Client: The target is a GAF domain-containing protein from Hymenobacteraceae.

Target sequence: MDNTLTSLQDSAKEEERIAKLYGYNITKEYVKSGTFQHVVGMAAHIFNVPIALINFQDKEHALIDSSIGLDGYDIVDRDVTLCSQAILREEVTVFRNAKEEPCLSNNPFVHGDFGLRFYAGAPIRTLEGYCIGVLGIGDTKPRDFTTEDEDVLEGLAAIIVNELEENKRRTEVG

Starting minibinder: SEEADLQVVADGVIRVVKLMPRVKDKAIREDLRQRLVSKVDKIEENMGDNQRLKGQVAYLREKLDKLR

In silico complex, binder last:
Amino acid sequence: MDNTLTSLQDSAKEEERIAKLYGYNITKEYVKSGTFQHVVGMAAHIFNVPIALINFQDKEHALIDSSIGLDGYDIVDRDVTLCSQAILREEVTVFRNAKEEPCLSNNPFVHGDFGLRFYAGAPIRTLEGYCIGVLGIGDTKPRDFTTEDEDVLEGLAAIIVNELEENKRRTEVG
Amino acid sequence: SEEADLQVVADGVIRVVKLMPRVKDKAIREDLRQRLVSKVDKIEENMGDNQRLKGQVAYLREKLDKLR
């Protein structure tokens, strides 16, 4: 298979993904809007976790829209967040104990003072299939996370997509 | 595409309602329940004659009412 053709297709898909993201008017100024704080709150209470966040990923950064337990974090390098692992997958990413994950051996949230131990991330996927962000939950203690839990986290991510589409329709009409 | 959006939301709300009994604090559960009811209201307002969505709305209203 020609790697050049695959690389051009991957670049075109990434450009389209970024175009979809920006089509929802998600910029650095959009972060801190708290638009989805109610979804973050639902996740935190349903799963009884101290950490929940919604981030959108542009080319180089994670743009944190709404969060619980992440005071002081608005924009984070895309390569450092656990959400970068989640956006690569079509399924919910689950790290039941993040200290045991080889791919996180150098992650400062896991091995620094933050002390992250559990993470689950559901992709925020547009109707066209582009993953533009992640709904994540976390804990400083390891946790089990069942397939039923994954389904619920995906359901919350779907609510975010619906609200993005509603917001887009409202601004286009206005 | 608007009908596809409503279907995605309805499926998502159903998944969330499944685990609402895990929220043991009654005041918090009622606040979250009311927010989900609002989502169901919006689905119902925009679903037209879609029979699948009508069935899902009826189901959701029953389940959310039992969480009171």

Consultant: Every structure and binding effect here is computed rather than measured.

Client: Suppose someone swaps R22V into the binder. Is that an upgrade?

Consultant: No, a predicted downgrade. R22, on the binder's first helix, forms a salt bridge with the target's D149. Valine is short and uncharged, so it cannot keep that pairing, and the variant has no reliable placement on the target.

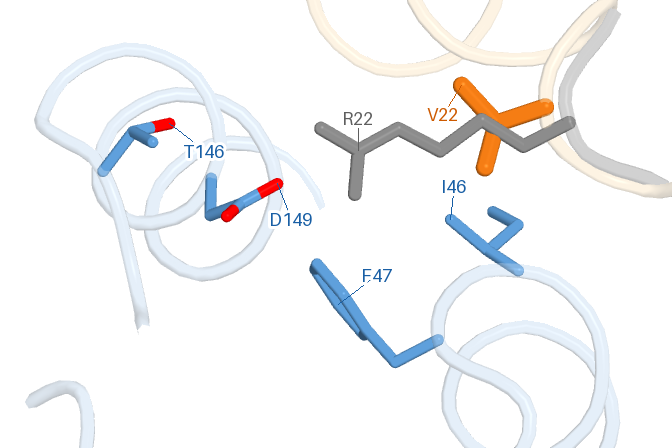
R22V laid onto the parent's pose, with the old side chain gray, the new one orange, and target residues I46, F47 and D149 blue. Throughout, dashed lines are the polar contacts of just the one model drawn; a bond that most other predictions lack is treated as absent in the text.

Client: Relative to the parent, would L19Q raise or lower binding?

Consultant: Raise it greatly, by prediction. On the first helix, L19 rests against the target's E148 and V152. Glutamine keeps the V152 contact and hydrogen-bonds to E148, so an amide probably suits this acidic edge better. The binder's R22 also gains a hydrogen bond to the backbone of target I46. This variant becomes the parent.

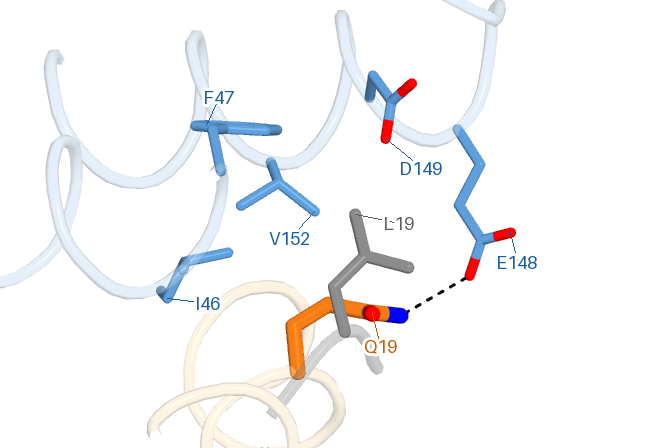
L19Q beside target E148, D149 and V152.

Client: Does V16L weaken or strengthen the association?

Consultant: It weakens it sharply in the model. The first helix's V16 sits against the target's G155 and L156. Glycine lets a helix approach closely, so leucine may be too long for that fit, and no convincing alternative pose emerges.

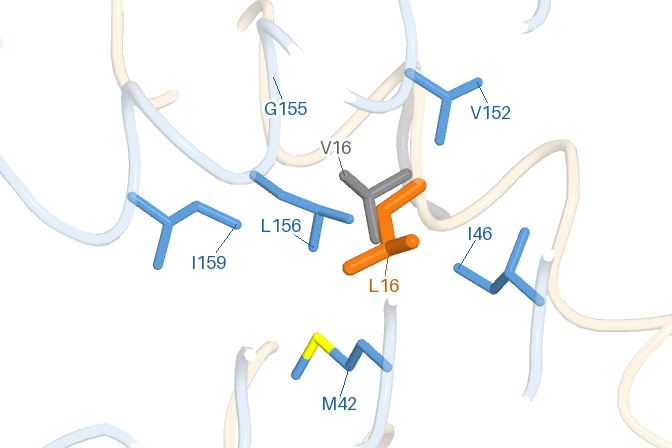
V16L laid onto the parent's pose, near target G155, L156 and I159.

Client: What outcome do you anticipate for L36W?

Consultant: A steep predicted decline. L36, on the second helix, makes a hydrophobic contact with the target's M42. Tryptophan may overcrowd that spot, though the variant's placement is too uncertain to tell.

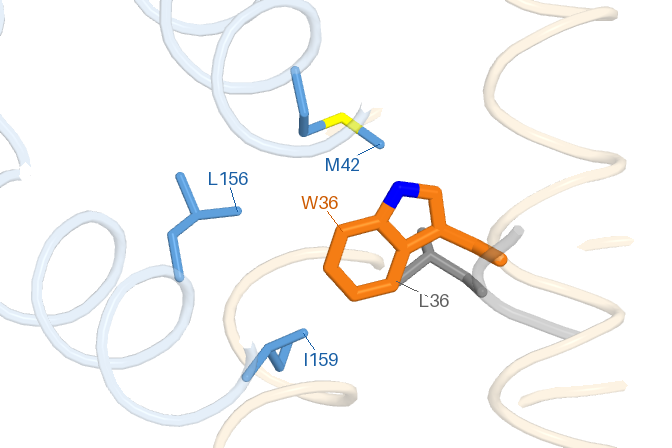
L36W with target M42, L156 and I159.

Client: What's the likely effect of K39Y?

Consultant: A large loss in predicted binding. On the second helix, K39 forms a salt bridge with the target's E163 and a hydrogen bond to N162. Tyrosine hydrogen-bonds to target H38 and E163 and touches I159, but these contacts apparently cannot replace a positive charge beside an acidic surface.

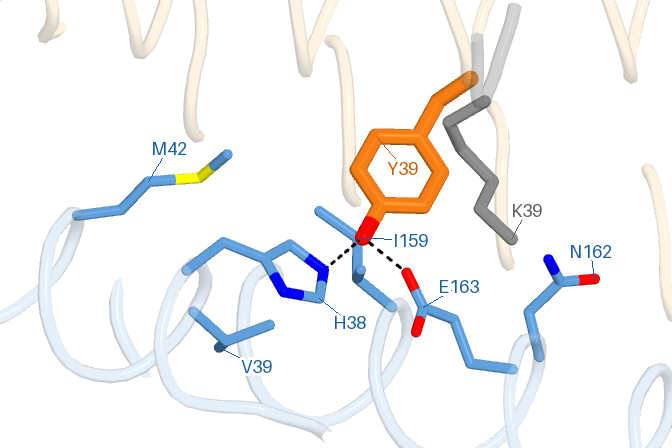
K39Y among target H38, I159, N162 and E163.

Client: What's your best estimate for V9Q: stronger, weaker or preserved binding?

Consultant: Much weaker, by this estimate. V9, on the first helix, lies against the target's N162, and with glutamine no dependable complex emerges. A compact nonpolar side chain seems to fit better, despite the polar neighbor.

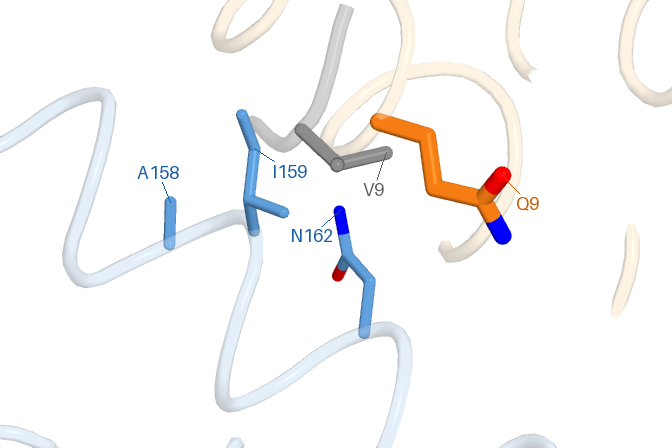
V9Q near target A158, I159 and N162.

Client: Would swapping in N46V be an upgrade?

Consultant: No, a major predicted downgrade. The binder's N46, on the second helix, has no consistent contact with the target, and the variant's pose is unresolved. The contacts don't explain this result.

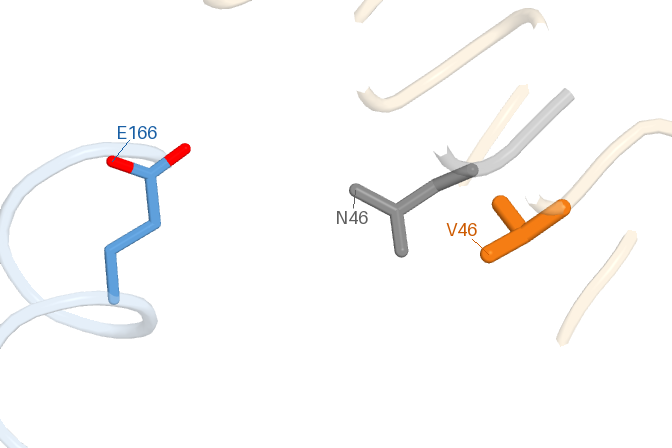
The binder's N46V with target E166.

Client: Should I expect R22M to raise or lower binding?

Consultant: Expect it to fall a long way. The parent's arginine engages both the target's D149 and its I46 backbone. Methionine can make neither polar interaction, and the binder adopts a different pose, with M22 against target N162. Together with R22V, this suggests that arginine's charged tip helps position the binder.

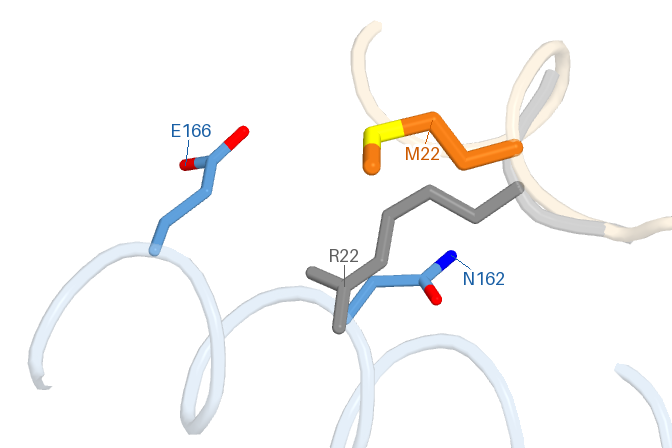
R22M with the parent laid onto the new pose, near target N162 and E166.

Client: Does the V16W variant associate more weakly or more strongly?

Consultant: Far more weakly, as modelled. Where valine meets the target's G155 and L156, tryptophan reaches H38, V39, M42 and I159 and hydrogen-bonds to E163. The binder shifts, and its V9 and V13 lose their contacts with target N162 and I159, which may outweigh the gains.

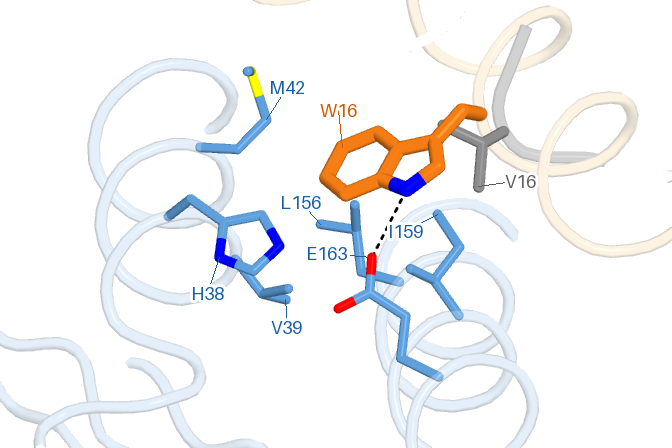
V16W with the parent laid onto the new pose, among target H38, M42, I159 and E163.

Client: And what do you anticipate with V16Y?

Consultant: Essentially no predicted change. The binder shifts here too, with the same losses at V9 and V13. Tyrosine lies against the target's M42 and I159 and hydrogen-bonds to both H38 and E163, perhaps compensating better than tryptophan does. Size alone therefore doesn't decide this position. The parent keeps valine.

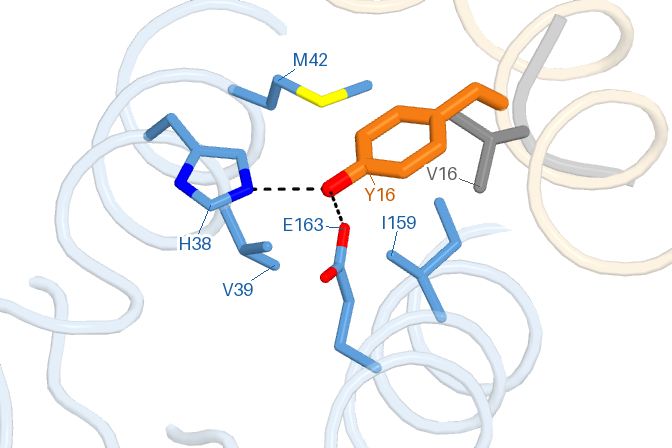
V16Y with the parent laid onto the new pose, among target H38, M42, I159 and E163.

Client: What is R15Y likely to do?

Consultant: Cause a large loss in computed binding. R15, on the first helix, leans on the target's D151, and the tyrosine variant cannot be placed with confidence. A flexible, positive side chain plausibly suits that acidic stretch better than a neutral ring.

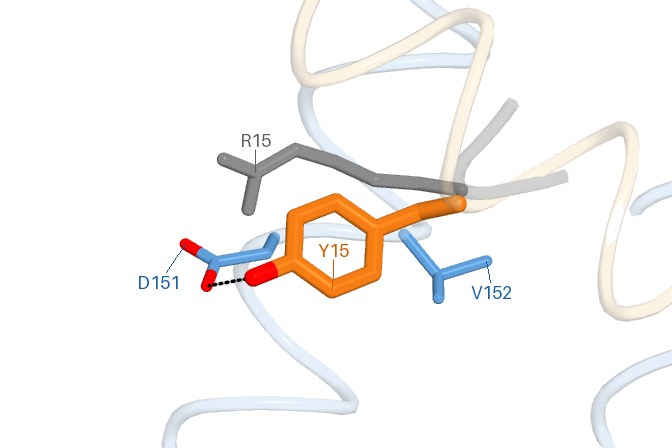
R15Y beside target D151 and V152.

Client: Could you estimate whether D5R strengthens, weakens or preserves binding?

Consultant: Strengthens it, by this estimate. Early in the first helix, D5 contacts only the target's L127. Arginine keeps that contact, touches E165, hydrogen-bonds to N162 and forms a salt bridge with E166. Those gains appear to outweigh the like charge of target R169 nearby. The binder's R15 also pairs with target E154. D5R joins L19Q in the parent.

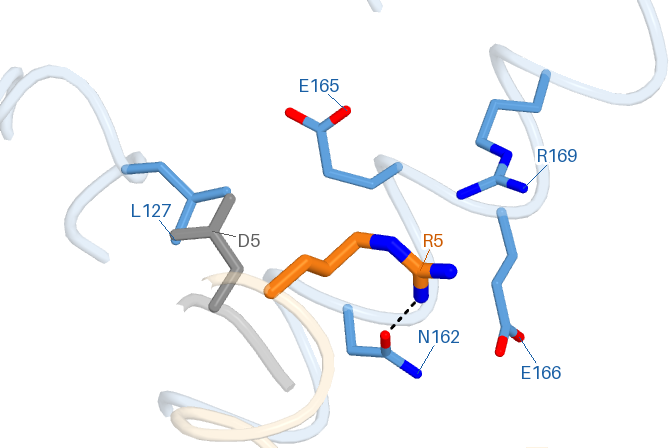
D5R among target L127, N162, E165, E166 and R169.

Client: Suppose G12T goes in. Is that an upgrade?

Consultant: No, a severe downgrade in the prediction. The first helix's G12 just grazes the target's G155. A threonine side chain could hold the two helices apart, though there is no trustworthy pose to confirm it.

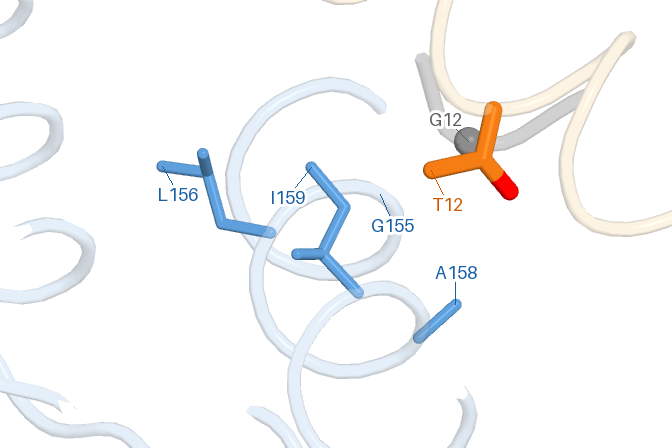
G12T near target G155, A158 and I159.

Client: Would L32V raise or lower binding relative to the parent?

Consultant: It is expected to lower it considerably. Leucine and valine both touch the target's M42 from the second helix, but in the variant the binder's L36 loses its own M42 contact. The shorter, beta-branched residue may disturb packing around that methionine.

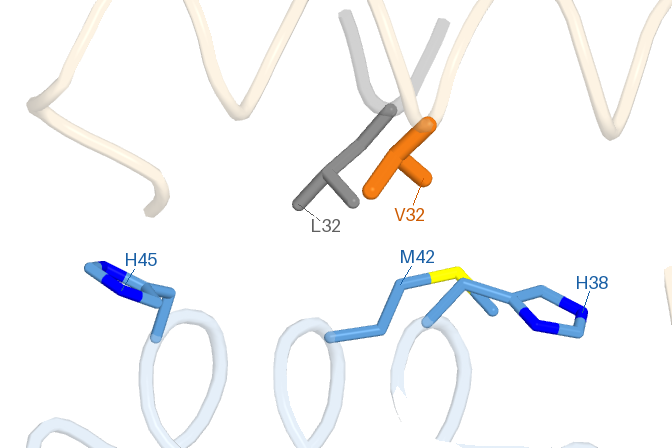
L32V with target H38, M42 and H45.

Client: Does I28H weaken or strengthen the association?

Consultant: It weakens it markedly, as computed. I28, on the second helix, rests on the target's H45, while the histidine variant has no well-defined pose. A polar ring may be a poor substitute for that aliphatic contact.

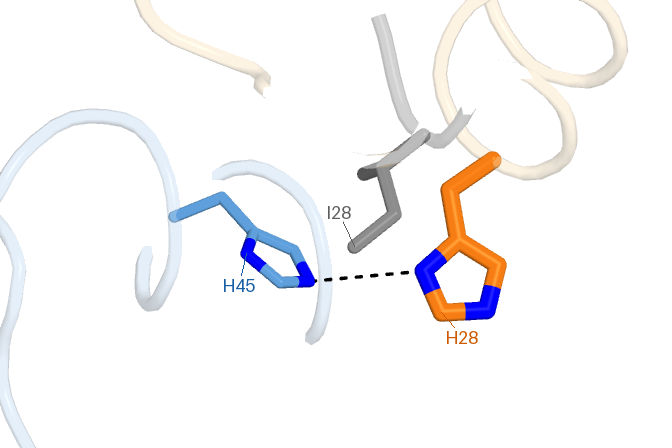
I28H beside target H45.

Client: What outcome would you anticipate from L32H?

Consultant: A predicted improvement. The parent's leucine touches only the target's M42, whereas histidine spans G41, M42 and H45 and hydrogen-bonds to H45. Compared with valine, it seems to offer both enough reach and a well-placed polar atom. This edit is kept.

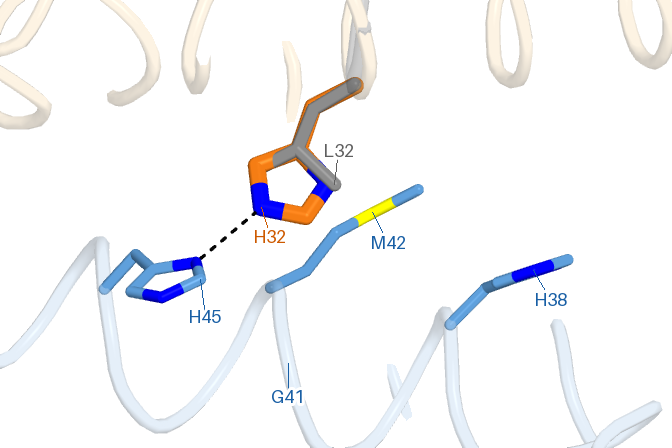
L32H among target G41, M42 and H45.

Client: Which variant ranks best overall?

Consultant: The one combining D5R, L19Q and L32H. It is predicted to bind far better than the starting design, with a confidently modelled interface.

Its sequence: SEEARLQVVADGVIRVVKQMPRVKDKAIREDHRQRLVSKVDKIEENMGDNQRLKGQVAYLREKLDKLR

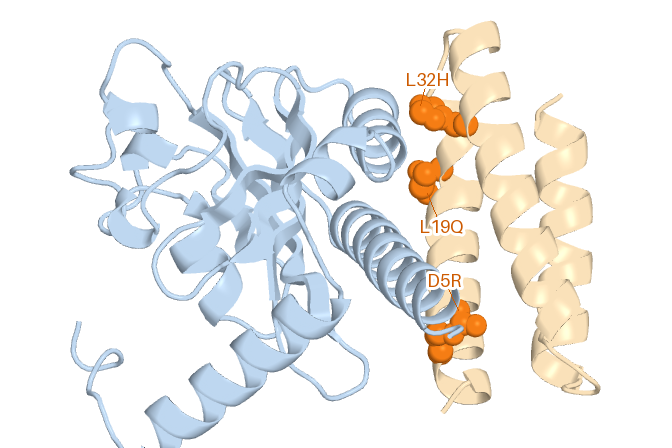
The whole final complex, with the target pale blue, the binder pale orange, and the D5R, L19Q and L32H side chains as orange spheres.

Client: So what does this target want from a binder?

Consultant: The predictions favor a close-fitting nonpolar center. Binder V9, V13 and V16 cover the target helix from G155 to N162, with G12 leaving room at G155. Binder M20, V23, I28 and L36 cover target M42, H45 and I46. Of these, V13, M20 and V23 are supported by contacts alone.

Around that center, they favor positive side chains facing the target's acids: binder R5 and K42 with E166, R15 with E154, R22 with D149, and K39 with E163 and E166. They also favor neutral hydrogen-bonding groups at two sites, binder Q19 facing target E148 and binder H32 facing target H45.

They argue against removing the charge at binder positions 15, 22 or 39, adding bulk at 9, 12 or 36, shortening 32, or placing histidine at 28 or valine at 46. At 16, leucine and tryptophan fare poorly, and tyrosine only breaks even in a shifted pose, so extra contacts alone do not ensure better predicted binding.